Scientist: The target is a TerB family tellurite resistance protein from Bacilli, possibly a single domain of it: MKKLTTEQSFEYYLSSLCMLGMHTINLSDEEIEYEIFEELAIDYPAALSPYTRELLVDNDIIDRELSLLSKQLQTKLFELDGGILWKVKALRTTPEWKEVLRLSDEIKGLIHQQWTDEELDYLLGK

The starting minibinder is: MFEEDTKIYNSGFDKFVEVVEKRVEKGIFDKERSLLILSLSKQAFSQYIPPERFLELEKIILQ

Backbone model:
């Protein structure tokens, strides 16, 4: 089985963050089911793992602050996953989800403060 | 705790298996993407998942 490159790992990390944000509240029920409770659900355990975070820190793509925020995001998702709030209505209405969405937006904001769009394209191998 | 992490990762892996099986049946399956996610999962949390589960899912993906 082929090992992922650093660029591929960063793509999954960034993709997971982009699925989450305050914009998610405004998606249709069907879009939320697919993007969050199917796609994100299978992606985030690895994409936000200690392995991925350490790889990105070691390659100077994210700093220690971003790594800690990403750990907090994964922890909050683990706390929600499979529980009574793991559903569309809860995502739109609960403070637990609002904090998850806000935290993802904060992490993305910090990434875009560090890297221009052109630099991000380069890090993604585009 | 370690047993809680194992339960969470196995539950997430069960979902991954279910999604792959559904997509193969519906004919909307992206084999390359599924192998990349499987590879990342193996690198990231293989210590929590029995190794035979990765082999079983790989067989489903490659069938």
């Amino acid at each position: 089985m082929k090992k992922l490159t650093t660029e591929q790992s960063f793509e999954y990390y960034l993709s997971s963050l982009c699925m989450l944000g305050m914009h998610t509240i405004n998606l249709s029920d069907e879009e939320i089911e697919y993007e969050i409770f199917e796609e994100l659900a299978i992606d985030y355990p690895a994409a936000l793992s200690p392995y991925t975070r350490e790889l990105l820190v070691d390659n100077d793509i994210i700093d220690r602050e971003l790594s800690l925020l990403s750990k907090q995001l994964q922890t909050k998702l683990f706390e929600l996953d499979g529980g009574i709030l793991w559903k569309v209505k809860a995502l739109r209405t609960t403070p637990e989800w609002k904090e998850v969405l806000r935290l993802s937006d904060e992490i993305k904001g910090l990434i875009h403060q560090q890297w221009t769009d052109e630099e991000l394209d380069y890090l993604l191998g585009k | 705790m370690f047993e809680e992490d194992t339960k969470i990762y196995n539950s997430g892996f069960d979902k991954f298996v279910e999604v792959v099986e559904k997509r193969v049946e519906k004919g909307i399956f992206d084999k390359e993407r599924s192998l990349l996610i499987l590879s990342l999962s193996k690198q990231a949390f293989s210590q929590y998942i029995p190794p035979e589960r990765f082999l079983e899912l790989e067989k489903i993906i490659l069938q």

How does it sit on the target?

Colleague: Every structure and binding outcome here is computed rather than measured. In the binder's first helix, Ile8 and Tyr9 rest against target Phe78, while Phe16 and Val19 cover target Ile42. Binder Lys22, Arg23 and Arg33 form salt bridges with an acidic patch made of target Glu38, Glu39 and Asp43. The second helix also lies across target Met1, Leu4, Tyr12, Pro45, Ala46 and Tyr51.

Scientist: Tell me whether p.Ile37Tyr + p.Gln43Val in the binder affects how it binds.

Colleague: It seems to: predicted binding weakens sharply. Ile37 originally touches target Tyr12, and Gln43 hydrogen-bonds to target Tyr51. The variant has no reliable pose, so its contacts are unknown. Tyrosine may be too bulky, and valine cannot make that side-chain hydrogen bond, but either swap could be responsible.

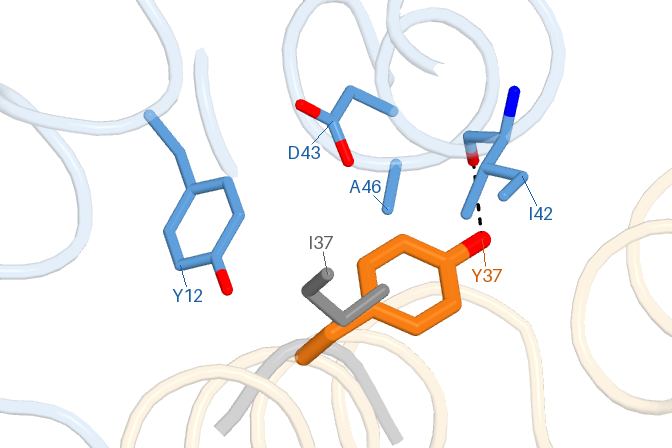
Binder swap p.Ile37Tyr, with the old side chain gray, the new one orange, and target Tyr12, Ile42, Asp43 and Ala46 blue. Only one of the repeated predictions is pictured each time, with dashes for its possible hydrogen bonds; the discussion ignores those that don't recur across predictions.

Scientist: Does p.Leu38Trp leave binding unchanged?

Colleague: No, modelled binding goes down. Leu38, in the second helix, lies against target Met1. With tryptophan there, the binder cannot be placed with confidence. Both side chains are hydrophobic, so shape may matter here as well as greasiness.

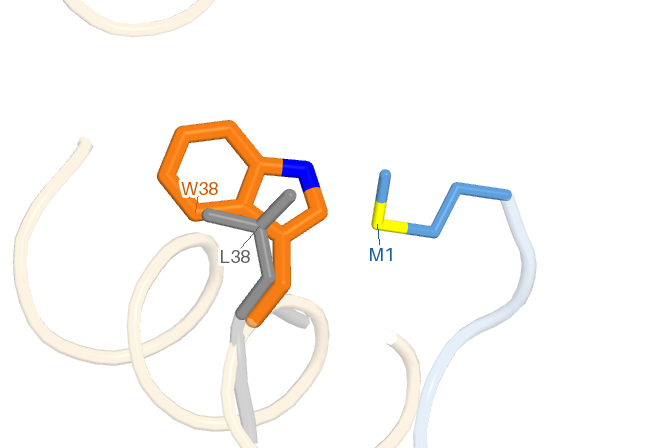
Binder swap p.Leu38Trp beside target Met1.

Scientist: Tag the p.Arg33Lys + p.Glu58Leu variant as better, worse or a tie.

Colleague: Worse in the predictions, and by a lot. Arg33 bridges to target Glu39 and Asp43, while Glu58, in the third helix, only grazes target Met1. Lysine keeps a positive charge and leucine removes a negative one, but no dependable pose shows which swap matters. The start remains the best design so far.

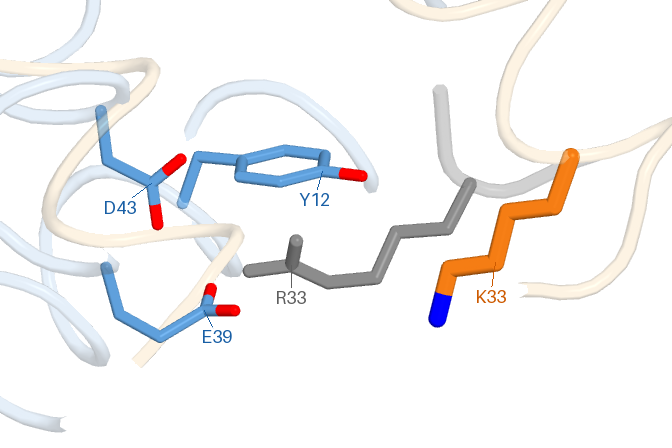
Binder swap p.Arg33Lys, overlaid on the earlier design's pose, with target Tyr12, Glu39 and Asp43.

Scientist: Tell me whether p.Phe16Val + p.Arg23Glu affects binding.

Colleague: It appears to: binding is expected to be much weaker. Phe16 covers target Ile42, and Arg23 pairs with target Glu38 and Glu39. The new arrangement is uncertain, but valine offers less hydrophobic surface, and glutamate would bring negative charge toward two acids. Both could plausibly hurt.

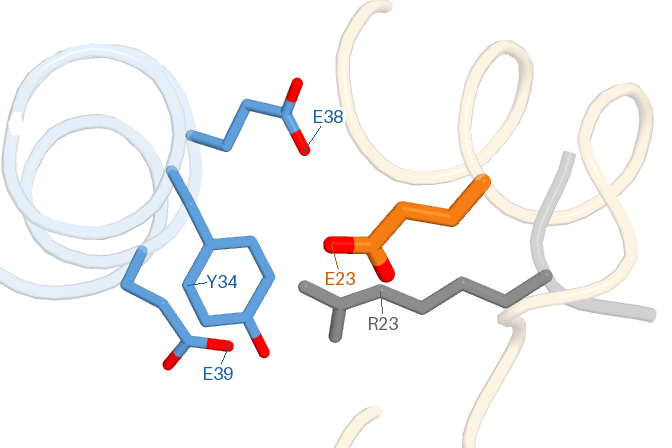
Binder swap p.Arg23Glu with target Tyr34, Glu38 and Glu39.

Scientist: Does p.Gly12Ala + p.Arg33Lys leave binding unchanged?

Colleague: No, predicted binding goes up greatly. Gly12, in the first helix, has no consistent partner, whereas alanine's methyl group meets target Pro45. Alanine also generally favors a helix more than glycine does. Lys33 retains the bridge to target Glu39 but loses the one to Asp43. That makes alanine the tempting explanation, although neither swap is tested alone. Both carry forward in the best design so far.

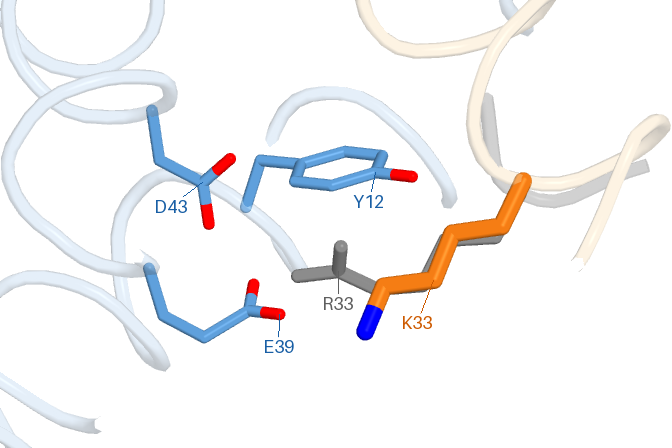
Binder swap p.Arg33Lys with target Tyr12, Glu39 and Asp43.

Scientist: Against that design, is p.Lys22Arg better, worse or a tie?

Colleague: A predicted tie. Either side chain reaches from the first helix to form a salt bridge with target Glu38, suggesting that the two positive groups are interchangeable here. Binder Lys15 also picks up a contact with target Ala41, without evident benefit. Lys22 stays.

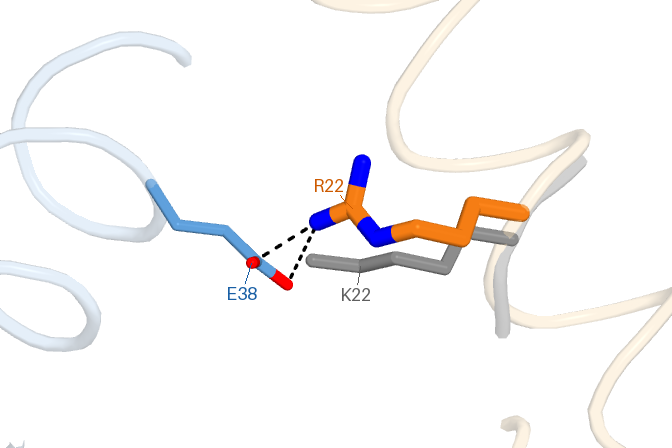
Binder swap p.Lys22Arg beside target Glu38.

Scientist: Tell me whether p.Leu38His + p.Ala44Leu makes a difference.

Colleague: It seems to: computed binding falls steeply. Leu38 sits against target Met1 and Ala44 against target Ala46, and the variant yields no trustworthy pose. Histidine may be a poorer partner for methionine, and leucine may crowd a spot that fits alanine. Their effects cannot be separated, and neither is kept.

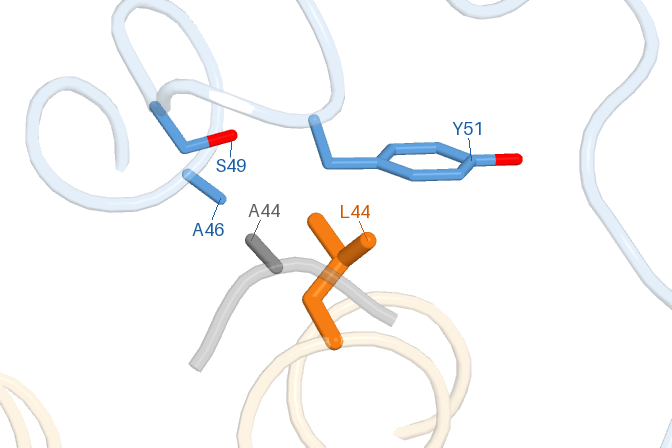
Binder swap p.Ala44Leu with target Ala46, Ser49 and Tyr51.

Scientist: Does p.Arg23Thr + p.Glu58Gln leave binding as it is?

Colleague: No, it goes down in the predictions. Arg23 bridges to target Glu38 and Glu39, whereas the short, neutral threonine merely brushes Glu38. Binder position 58 grazes target Met1 either way. Binder Lys26 gains a bridge to Glu38, apparently too little compensation. Losing arginine is the likelier cause, though that is an inference from paired swaps. Both are set aside.

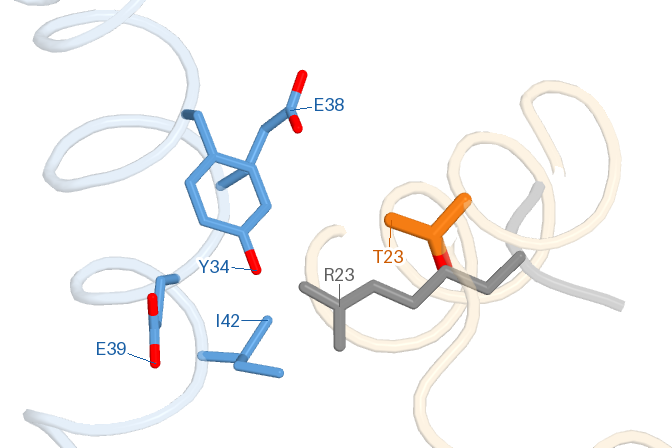
Binder swap p.Arg23Thr with target Tyr34, Glu38, Glu39 and Ile42.

Scientist: Tag the p.Ile37Ser variant: better, worse or tie?

Colleague: Better, as modelled. Isoleucine's contact with target Tyr12 gives way to a hydrogen bond from serine to target Asp43. A small hydroxyl-bearing side chain probably suits that acidic neighbor better than a branched hydrocarbon does.

Other contacts shift too. Binder Arg23 meets target Tyr34, Leu40 trades target Tyr51 for Ala47, and Gln43 hydrogen-bonds to the backbone of target Leu4. Meanwhile, binder Leu36 and Gln43 lose their packing against target Leu4 and Lys3, respectively. Ser37 joins the best design so far.

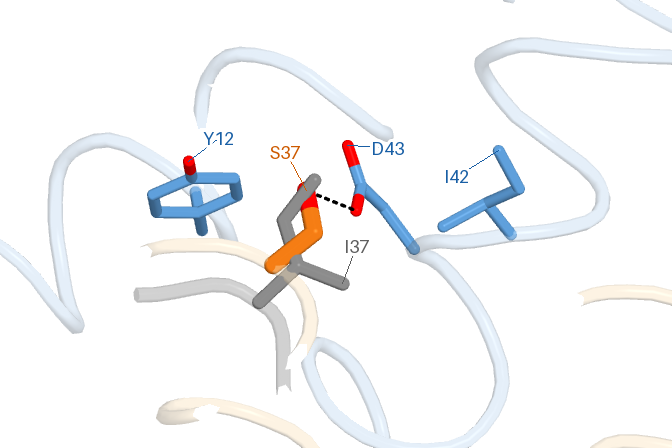
Binder swap p.Ile37Ser with target Tyr12, Ile42 and Asp43.

Scientist: Tell me whether p.Ser37Phe affects binding.

Colleague: It appears to: predicted binding is far weaker. Phenylalanine touches target Tyr12, Ile42, Asp43 and Ala46, but gives up the hydrogen bond to Asp43. Binder Leu40 loses target Ala47, and Gln43 trades a hydrogen bond with target Ser9 for one with Tyr51. The ring may cover the acid without satisfying it and nudge the helix aside, so touching more residues need not help. Serine stays.

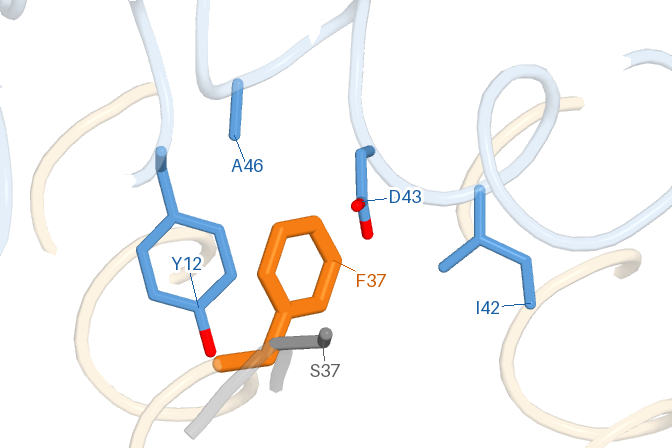
Binder swap p.Ser37Phe with target Tyr12, Ile42, Asp43 and Ala46.

Scientist: Does p.Val19Ile + p.Phe45Leu leave binding unchanged?

Colleague: No, computed binding goes up. Both positions keep their partners: target Glu38 and Ile42 for residue 19, and target Pro45 and Ala46 for residue 45. Binder Ala44 gains contact with target Tyr51, while Lys22 loses its bridge to target Glu38 and Arg23 leaves target Tyr34. A little more bulk in the first helix and less in the second may improve the fit, though the contacts don't settle it. The pair enters the best design so far.

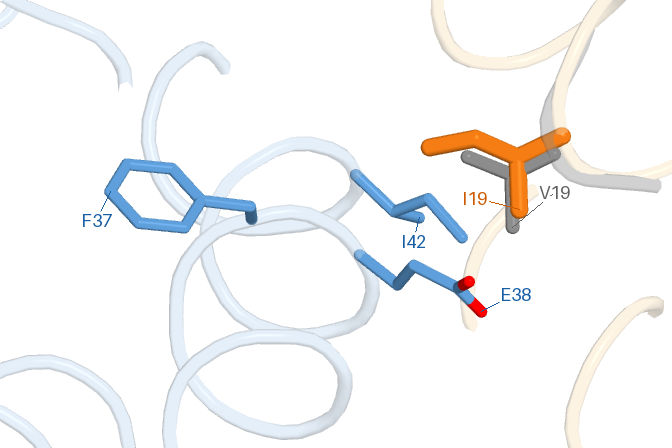
Binder swap p.Val19Ile with target Phe37, Glu38 and Ile42.

Scientist: Is p.Ile19Trp + p.Ser41Val better, worse or a tie?

Colleague: Far worse, by prediction. Tryptophan keeps isoleucine's contact with target Ile42 but not with Glu38. Ser41 skims target Ile42 and Ala46, and valine skims only Ala46. Binder Arg23 also loses its bridge to target Glu39, and Leu45 comes away from target Pro45. Added bulk at either position may disturb how the helices sit, and neither swap is retained.

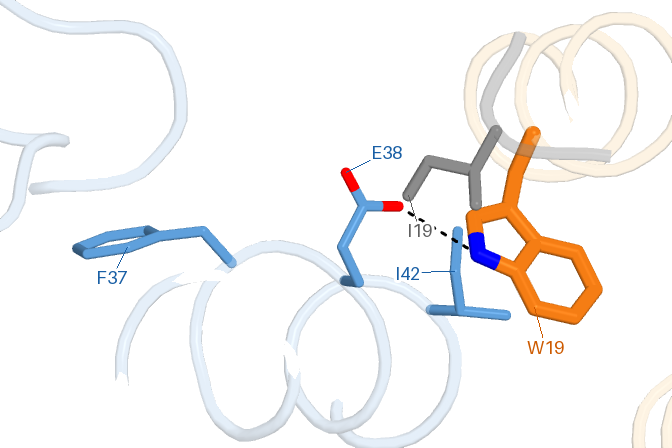
Binder swap p.Ile19Trp with target Phe37, Glu38 and Ile42.

Scientist: Tell me whether p.Ala44Ser affects binding.

Colleague: It doesn't appear to: modelled binding is about the same. Serine preserves alanine's contacts with target Ala46 and Tyr51 and adds a hydrogen bond to target Thr52. That bond may only repay the cost of taking the hydroxyl out of water. Ala44 remains.

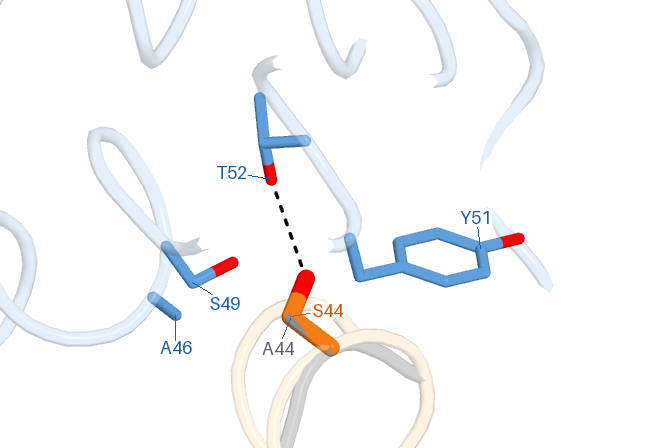
Binder swap p.Ala44Ser with target Ala46, Ser49, Tyr51 and Thr52.

Scientist: Does p.Lys15Glu + p.Leu36Gly leave binding unchanged?

Colleague: Yes, essentially unchanged in the predictions. Lys15, in the first helix, forms a salt bridge with target Asp81. Glutamate puts a like charge near that acid but hydrogen-bonds to target Trp86. Leu36 only lightly touches target Leu4, Gln8 and Tyr12, and in the variant, binder Gly36 and Ser37 both make backbone hydrogen bonds to Tyr12. Gains and losses may cancel, and the pair is not carried forward.

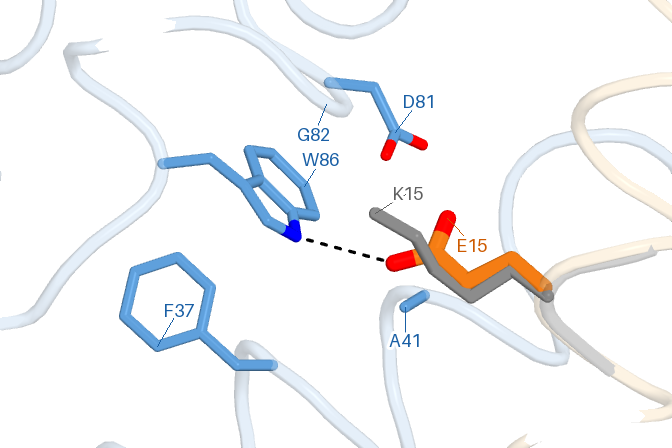
Binder swap p.Lys15Glu with target Phe37, Ala41, Asp81, Gly82 and Trp86.

Scientist: Tag p.Lys15Glu on its own: better, worse or tie?

Colleague: A computed tie. Again the bridge to target Asp81 gives way to nearby like charges and a hydrogen bond with target Trp86, so that bridge seems replaceable. Since the outcome is similar with or without p.Leu36Gly, the leucine probably contributes little in this setting. The best design so far is unchanged.

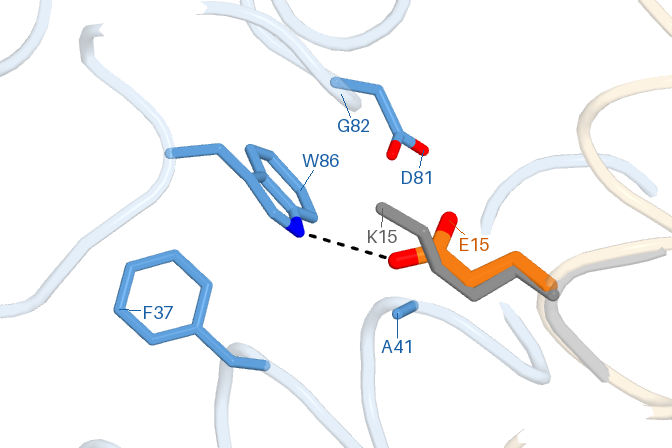
Binder swap p.Lys15Glu with target residues including Asp81 and Trp86.

Scientist: Tell me whether p.Ile19Lys + p.Leu38Ile affects binding.

Colleague: It seems to: expected binding weakens greatly. Lysine still lies against target Glu38 and Ile42, and adds a hydrogen bond to the backbone of target Phe37. However, placing a charge beside hydrophobic Ile42 may be costly. Ile38 also fails to hold leucine's contact with target Met1, perhaps because it branches differently. Either swap could explain the drop, and neither is kept.

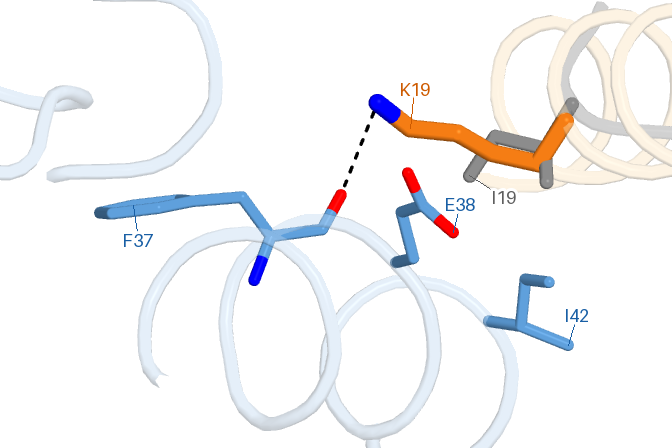
Binder swap p.Ile19Lys with target Phe37, Glu38 and Ile42.

Scientist: Which design comes out best overall?

Colleague: The one carrying p.Gly12Ala + p.Val19Ile + p.Arg33Lys + p.Ile37Ser + p.Phe45Leu. Its interface is modelled with confidence, and it is predicted to bind far better than the start. Its sequence is: MFEEDTKIYNSAFDKFVEIVEKRVEKGIFDKEKSLLSLSLSKQALSQYIPPERFLELEKIILQ

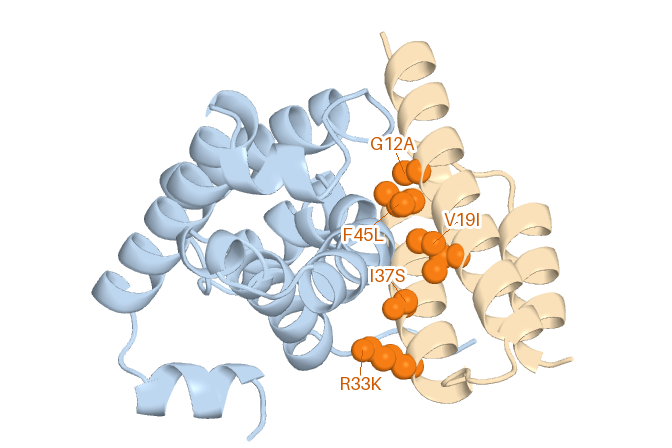
The whole final complex, with the target pale blue, the binder pale orange, and side chains that differ from the start as orange spheres.

Scientist: So what does this target want from a binder?

Colleague: The predictions favor closely fitted hydrophobic side chains, with polar partners for the target's acids. In the first helix, Ala12 meets target Pro45, and Phe16 and Ile19 cover target Ile42. Binder Ile8 and Tyr9 rest on target Phe78, though no variant tests them. Positive side chains at binder positions 23 and 33 face the patch around target Glu38 and Glu39.

In the second helix, they favor a small hydrogen-bond donor at 37 for target Asp43, leucine at 38 for target Met1, and a small residue, alanine or serine, at 44. Binder Leu40 spans target Leu4, Tyr12, Ala46 and Ala47, while Gln43 hydrogen-bonds to target Ser9 and the Leu4 backbone. Binder Leu45, favored together with Ile19, covers target Pro45 and Ala46.

The clearest things to avoid are large aromatic rings at binder positions 37 and 38. Paired swaps also argue, less directly, against tryptophan or lysine at 19, leucine at 44, and giving up Phe16, Arg23 or Gln43. An extra hydrogen bond or contact is no guarantee of better predicted binding, since the side chain's size and charge also seem to have to suit the surface it faces.